# Editing a minibinder against a CobE/GbiG domain protein

A leucine on a surface helix sits at the heart of this site, offering a hydrophobic patch beside a strand edge. It belongs to the target, a CobE/GbiG C-terminal domain-containing protein from Alphaproteobacteria. All structures and binding effects described here come from computation, not experiment.

Target sequence: MIAGIGFKSTVTITSFNELFESYIKRYSAFTVATSKEKAINAVFLKFVSTNHLKLVQIEEDAIYNIITPTVSHLSKKFKNVGSFCEAAALAAGGSASKIICERKISSDRLATIAIAETDGD

Starting binder, 83 residues: GNYYGITFREGLYTAKLIAEEDDEFPVALINKKTNEVRPVLIPRKDIKDAKQLRRVMLRRLKEFIKEQREKEKEEEEEEELNN

Here is the predicted structure of the unmutated complex.
């Protein structure tokens, strides 16, 4: 299980803790994924550290290739993926992964999450 | 003091100071081969100056590299046993 996470620059630790309690714990999605730029955000790193999560950074073009249906076969394989957090989860999960929890947003609308099931191979 | 731009690189491994917070120094330890990012929150109270911060960051980077190499060896040994 992999949690793809997106967020605005104004995000807070409270935004992330809500997503942790509501989704990460529920799905046991203790590997989190986001873009390289977001993976070095101080608030996010504090969240990852305090909850003992494994963090995987994703190349920006890998996310872009999933979201943009006219660019790659990954776009065809992951039909209807239009959100950053879903794309990050799928990129980290690999070609056999699938979304089992569609994009959710924190109540303050500053952070998003999606959960991908990996192939488990 | 001014701690901007502290970064250590050792092959595919990086330690980067992310910010200077009121009570801590958030550092990212990065393995570019696996894309794992490990946060380290260094208490500001434990740091007298930039020289000491650099020393602590370098020590944490070397520890991280050792752990990553040991993990890689264990995975290689398990793969050999499963063949």
């Amino acid at each position: 299980m992999i949690a793809g996470i997106g967020f605005k620059s104004t995000v807070t630790i409270t935004s992330f803790n809500e997503l942790f309690e509501s989704y990460i714990k529920r799905y046991s999605a203790f590997t989190v994924a986001t873009s390289k730029e977001k993976a070095i955000n101080a608030v996010f790193l504090k969240f990852v550290s305090t909850n003992h999560l494994k963090l995987v950074q994703i190349e920006e073009d890998a996310i872009y290739n999933i979201i943009t249906p006219t660019v790659s076969h990954l776009s065809k394989k992951f039909k209807n993926v239009g959100s950053f957090c879903e794309a990050a989860a799928l990129a980290a999960g690999g070609s056999a992964s699938k979304i089992i929890c569609e994009r959710k947003i924190s109540s303050d609308r500053l952070a998003t999450i999606a959960i991908a099931e990996t192939d488990g191979d | 003091g001014n701690y901007y731009g502290i970064t250590f690189r050792e092959g595919l491994y990086t330690a980067k100071l992310i910010a200077e917070e009121d009570d801590e120094f958030p550092v990212a330890l990065i393995n570019k081969k696996t894309n794992e990012v490990r946060p380290v929150l260094i208490p500001r109270k434990d740091i007298k100056d930039a020289k000491q911060l650099r020393r602590v960051m370098l020590r944490r980077l070397k520890e991280f590299i050792k752990e990553q190499r040991e993990k890689e060896k264990e995975e290689e040994e398990e793969e050999e046993l499963n063949n």

That leucine is target L45, and binder I18 and P39 both rest against it. The binder's fourth strand pairs with the target's strand through backbone hydrogen bonds, from binder N35 to target Q57 and from binder V37 to target L55. Each candidate is made from, and compared with, the best design so far, called the working design.

## 1. T14I

Binder T14, in the second strand, has no lasting target contact. With isoleucine there, predicted affinity decreases sharply. No reliable bound arrangement emerges, and the contacts do not explain why.

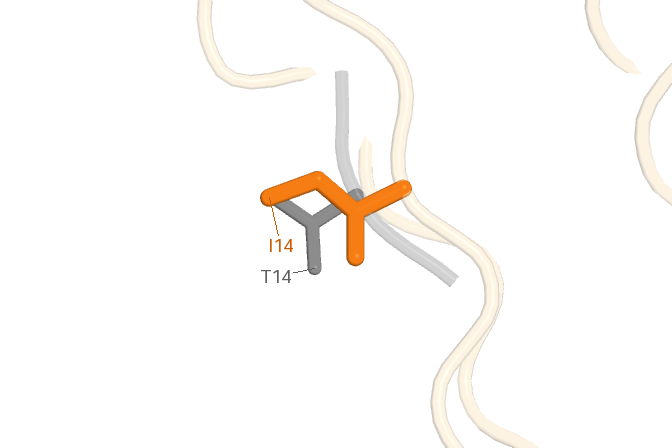
T14I, with the old side chain gray and the new orange; target residues, elsewhere blue, are too distant to draw. The close-ups each come from a single predicted structure, whose polar contacts are dashed; the text counts only contacts that most of the models share.

## 2. E36D

This edit shortens binder E36, which brushes target K54 and L55. The modelled interface deteriorates badly, leaving the binder's placement uncertain. Aspartate suits strands less well than glutamate and may unsettle the backbone pairing on either side.

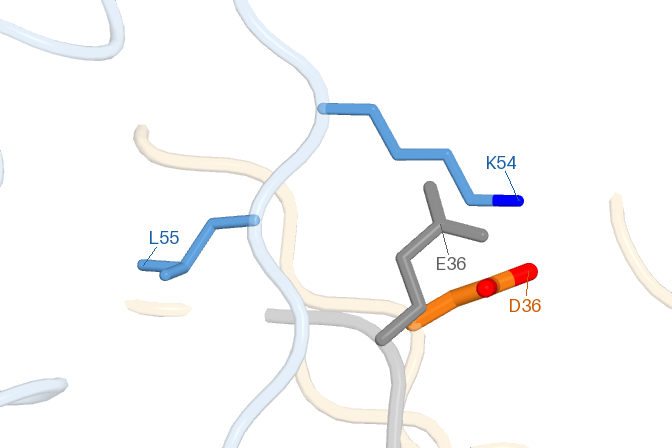
E36D overlaid on the earlier pose, with target K54 and L55.

## 3. A19R

Arginine replaces binder A19, a second-strand residue grazing target A42. The candidate is much less likely to bind, by the model. It has no convincing pose, perhaps because the long, charged side chain crowds the target helix.

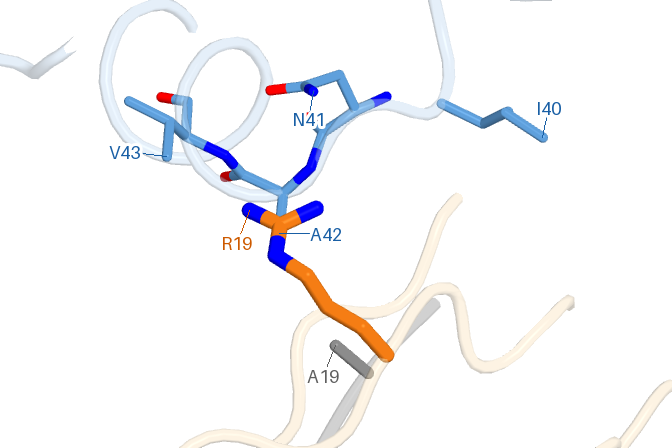
A19R overlaid beside target I40, N41, A42 and V43.

## 4. V37F

Binder V37, lying against target L55 and Q57, becomes phenylalanine. The modelled interaction gets far weaker, with no dependable complex. The ring plausibly needs more room than the paired strands allow.

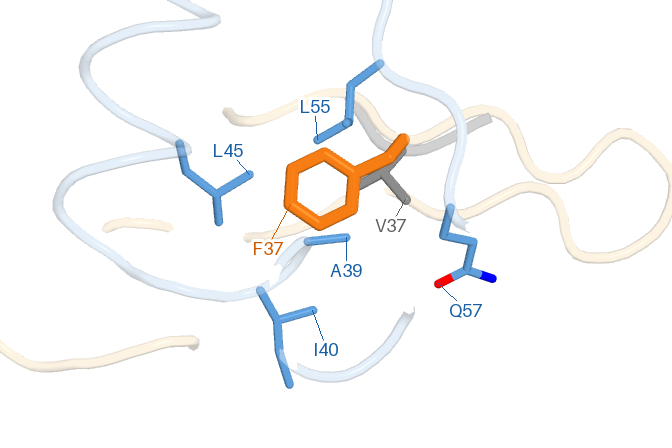
V37F overlaid among target I40, L45, L55 and Q57.

## 5. E24D

In the third strand, binder E24 skims target K46 and is shortened to aspartate. Predicted affinity decreases. The marginal contact persists; a shorter reach may place the negative charge less favorably for the lysine.

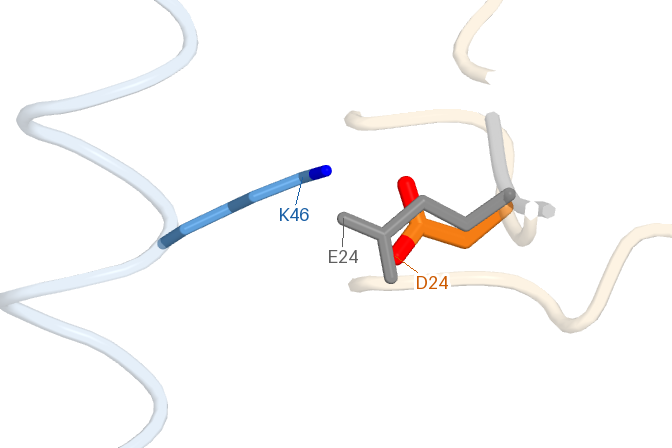
E24D beside target K46.

## 6. A19S

Serine adds a hydroxyl to binder A19, at the fringe of target A42. Predicted affinity is essentially unchanged, and alanine stays. The same faint contact remains, suggesting room here for a small side chain, though not for arginine.

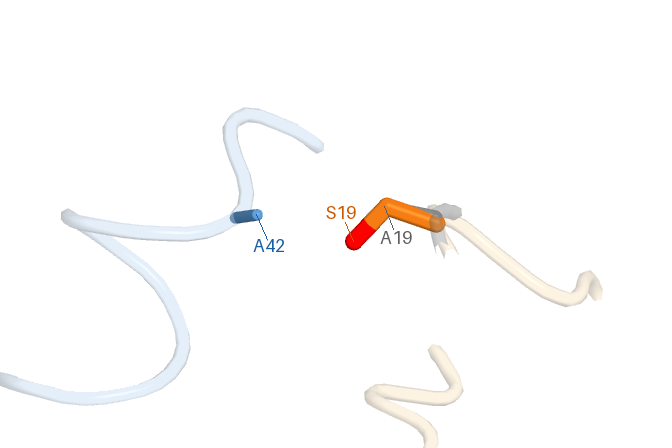
A19S beside target A42.

## 7. A28S and P39L

Binder A28, in the third strand and grazing target I40 and L45, becomes serine. Binder P39, nestled against target L45, V48 and S49, becomes leucine. The modelled interface deteriorates severely, and docking becomes uncertain. Leucine may overfill proline's space, or serine may suit the hydrophobic neighbors poorly.

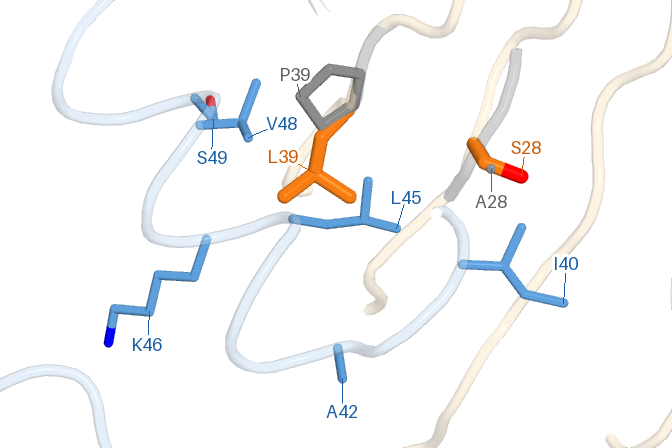
A28S and P39L overlaid near target I40, L45, V48 and S49.

## 8. E78K

This edit reverses the charge of binder E78, a helix residue without steady target contact. The candidate is predicted to bind much more tightly and becomes the working design. Lysine makes no steady contact either, so the interface offers no explanation. It might ease repulsion within the binder's glutamate-rich tail.

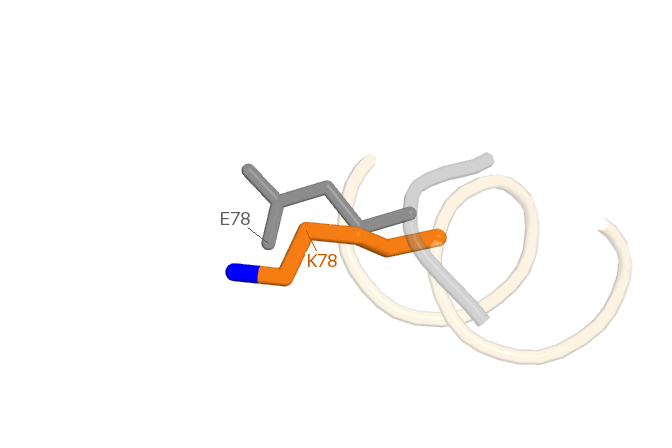
E78K, with no target residue near enough to draw.

## 9. V37E and P39W

Glutamate replaces binder V37 against target L55 and Q57, while tryptophan replaces binder P39 against target L45, V48 and S49. Predicted affinity decreases steeply, and no trustworthy pose remains. Burying a charge or inserting a large ring could each be responsible.

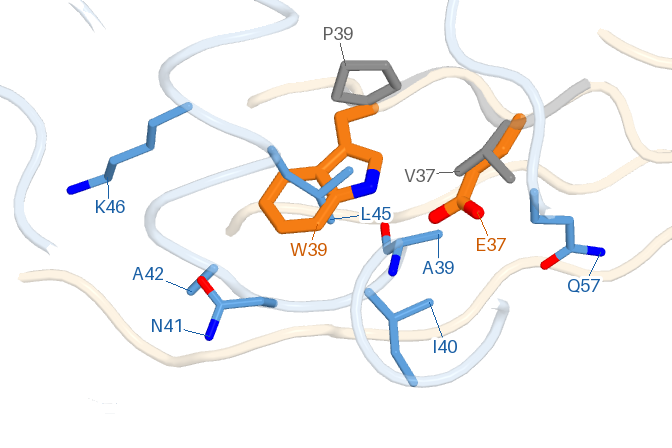
V37E and P39W overlaid near target I40, L45, K46 and Q57.

## 10. A28V

Binder A28, just within reach of target I40 and L45, grows to valine. By the model, binding becomes far less likely. The complex is poorly defined, suggesting that even hydrophobic surroundings may lack space for a branched side chain.

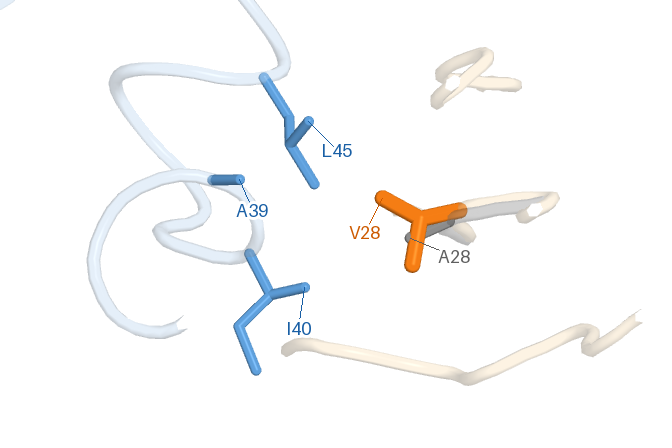
A28V overlaid beside target A39, I40 and L45.

## 11. E24A and V37A

Alanine replaces both binder E24, which brushes target K46, and binder V37, which presses on target L55 and Q57. The modelled interaction gets much weaker, without a clear binding geometry. Lost packing and lost charge attraction are both plausible causes, and this candidate cannot separate them.

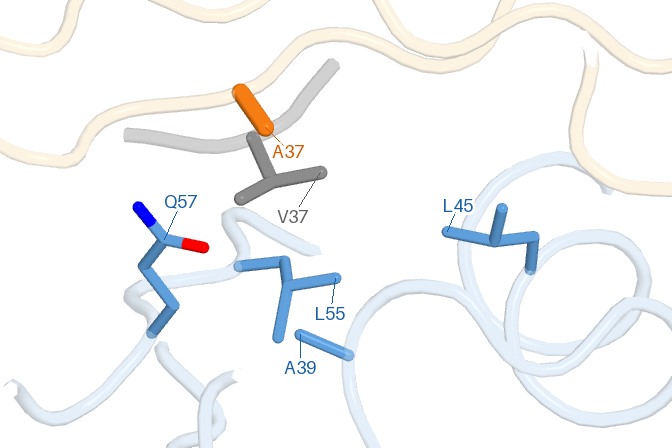
V37A overlaid among target A39, L45, L55 and Q57.

## 12. I18F

From the second strand, binder I18 contacts target I40, A42 and L45. With phenylalanine instead, the candidate is predicted to bind far more weakly. Its placement is unreliable; this patch probably fits a branched aliphatic group better than a broad, flat ring.

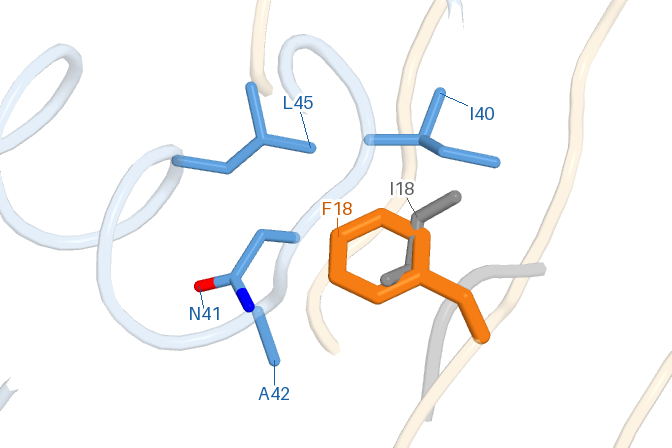
I18F with target I40, N41, A42 and L45.

## 13. E21Q and P39F

Binder E21, a loop residue grazing target A42, becomes glutamine, and binder P39, against target L45, V48 and S49, becomes phenylalanine. The modelled interface deteriorates greatly, with no credible pose. Enlarging the proline is again suspect, although the lost charge may contribute.

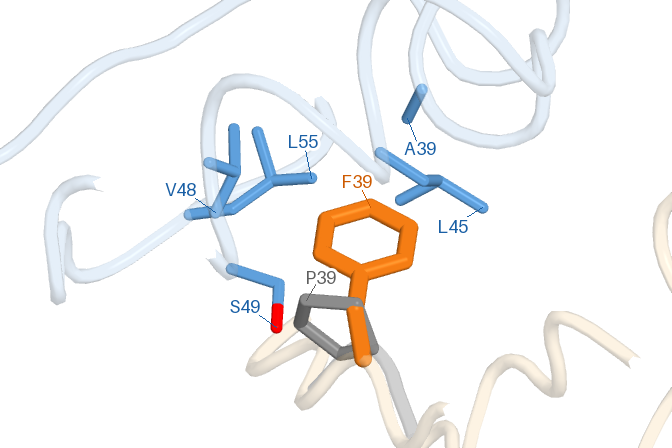
P39F overlaid among target L45, V48, S49 and L55.

## 14. P39E

Here binder P39 changes alone, bringing glutamate to its seat on target L45, V48 and S49. Predicted affinity decreases dramatically, and the binder finds no definite position. Together with the earlier replacements, this suggests a preference for a compact, uncharged residue, perhaps also for proline's backbone shape.

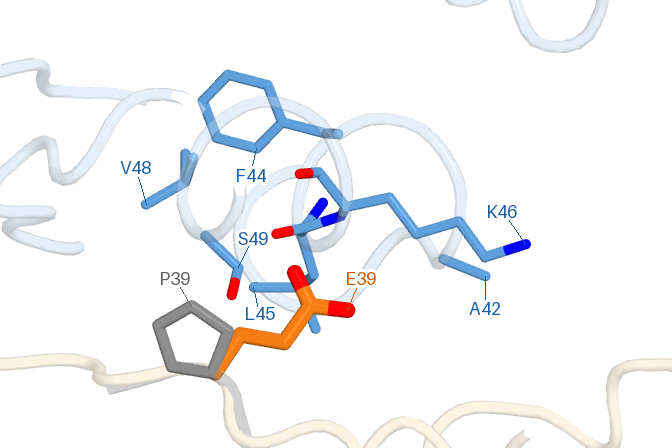
P39E overlaid near target L45, K46, V48 and S49.

## 15. E20A and K71E

Binder E20, in the second strand without steady target contact, becomes alanine. Binder K71, on the helix near target K54, becomes glutamate. The modelled interaction gets stronger, and both edits join the working design. Neither new residue holds a target contact. Relieving repulsion between the lysines is a likely reason, but neither edit is tested alone.

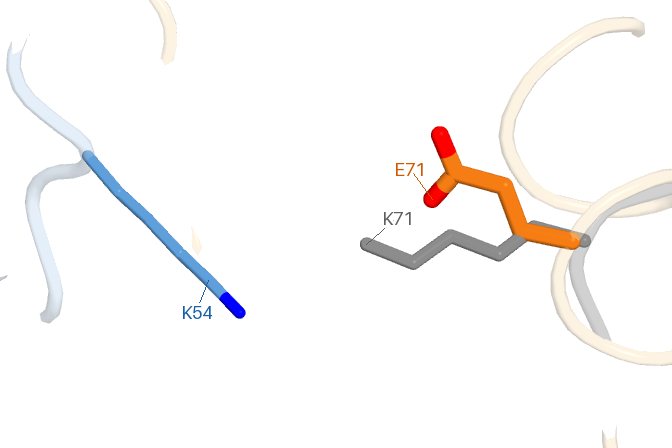
K71E with target K54.

## 16. P26V

Valine replaces binder P26, a third-strand residue that only skims target A42. The modelled interface improves, and the edit is carried forward. Binder V26 now lies against target L45 and K46, while binder K16 loses its contact with target I40. The new packing probably outweighs that loss, and valine also suits a strand well.

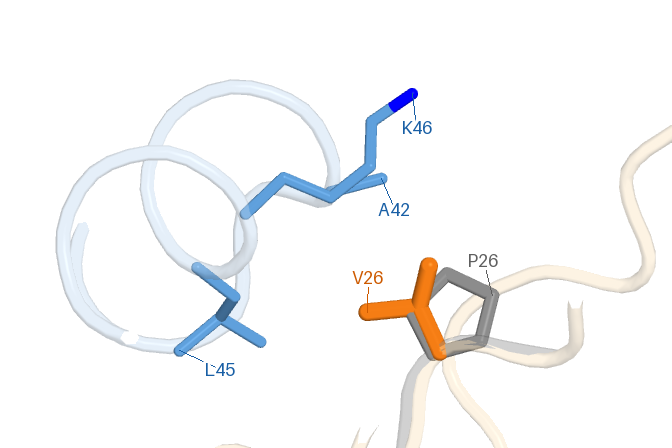
P26V with target A42, L45 and K46.

## 17. K62R

Binder K62, a helix residue with no persistent target contact, becomes arginine. The modelled interaction stays about as strong, so the working design keeps lysine. Arginine preserves the charge and gains no contact, which probably explains the indifference.

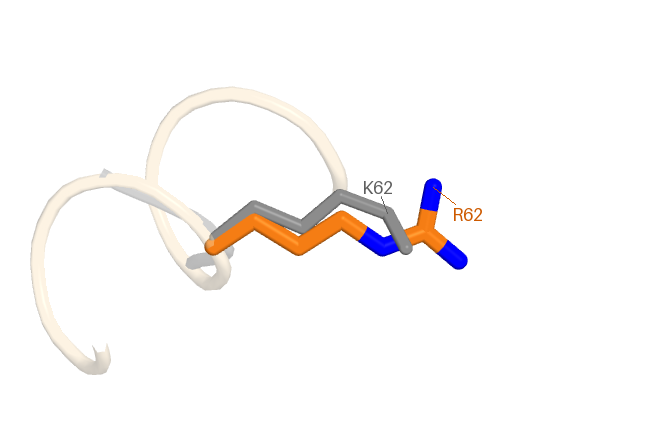
K62R, with no target residue close enough to show.

## 18. I30T and L41W

Threonine replaces third-strand binder I30, which brushes target I40 and Q57. Tryptophan replaces fourth-strand binder L41, which leans on target K46 and S49. The candidate is predicted to bind much more weakly and lacks a reliable pose. Tryptophan may crowd the target helix, or threonine may weaken hydrophobic packing.

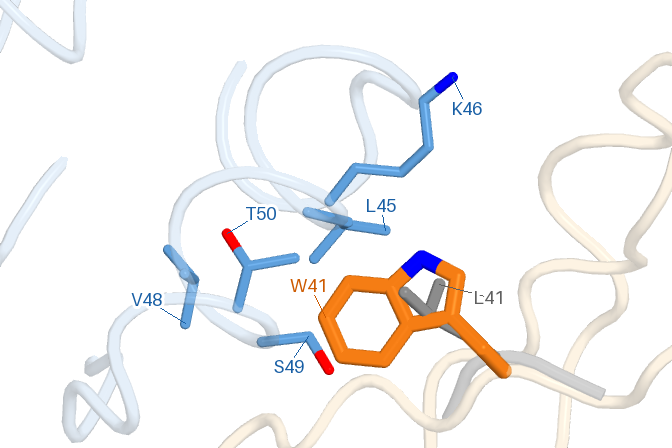
L41W overlaid near target L45, K46, S49 and T50.

## What the target wants from a binder

The best design carries E20A, P26V, K71E and E78K. It is predicted to bind far more tightly than the starting binder, and its interface is modelled with confidence.

Final sequence: GNYYGITFREGLYTAKLIAAEDDEFVVALINKKTNEVRPVLIPRKDIKDAKQLRRVMLRRLKEFIKEQREEEKEEEEKEELNN

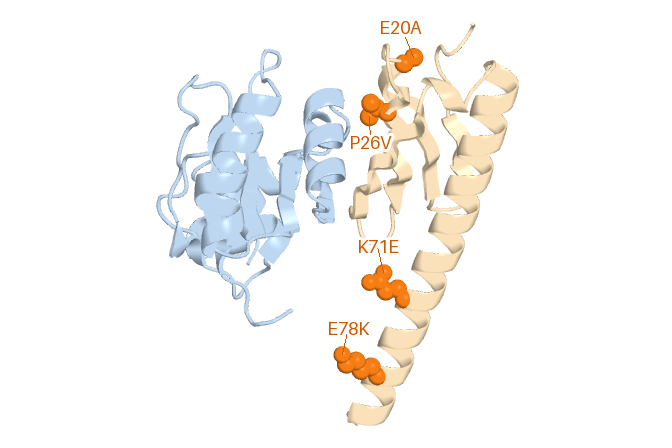
The final complex, with the target pale blue, the binder pale orange and the changed side chains as orange spheres.

The predictions favor a binder that pairs with the target's strand and covers the adjacent helix with modestly sized nonpolar side chains. Binder N35 and V37 supply the pairing to target Q57 and L55, with asparagine also hydrogen bonding to Q57 and valine packing against both. Binder I18, V26 and P39 surround target L45, and binder L41 extends the cover to target K46 and S49.

Acidic residues appear welcome near target K46: binder E21 forms a salt bridge with it in the final model, and glutamate is preferred to aspartate at binder position 24. Avoiding positive charge near target K54 may also help. Away from the interface, the predictions favor lysine at binder position 78 and threonine over isoleucine at 14, for reasons the contacts leave open.

The model disfavors aromatic rings at binder positions 18 and 37, arginine at 19, valine at 28, aspartate at 36 and glutamate at 39. Bulky hydrophobic residues at 39 and 41 also look risky, though they appear only alongside other edits. Overall, a close fit seems to matter more than added hydrophobic bulk.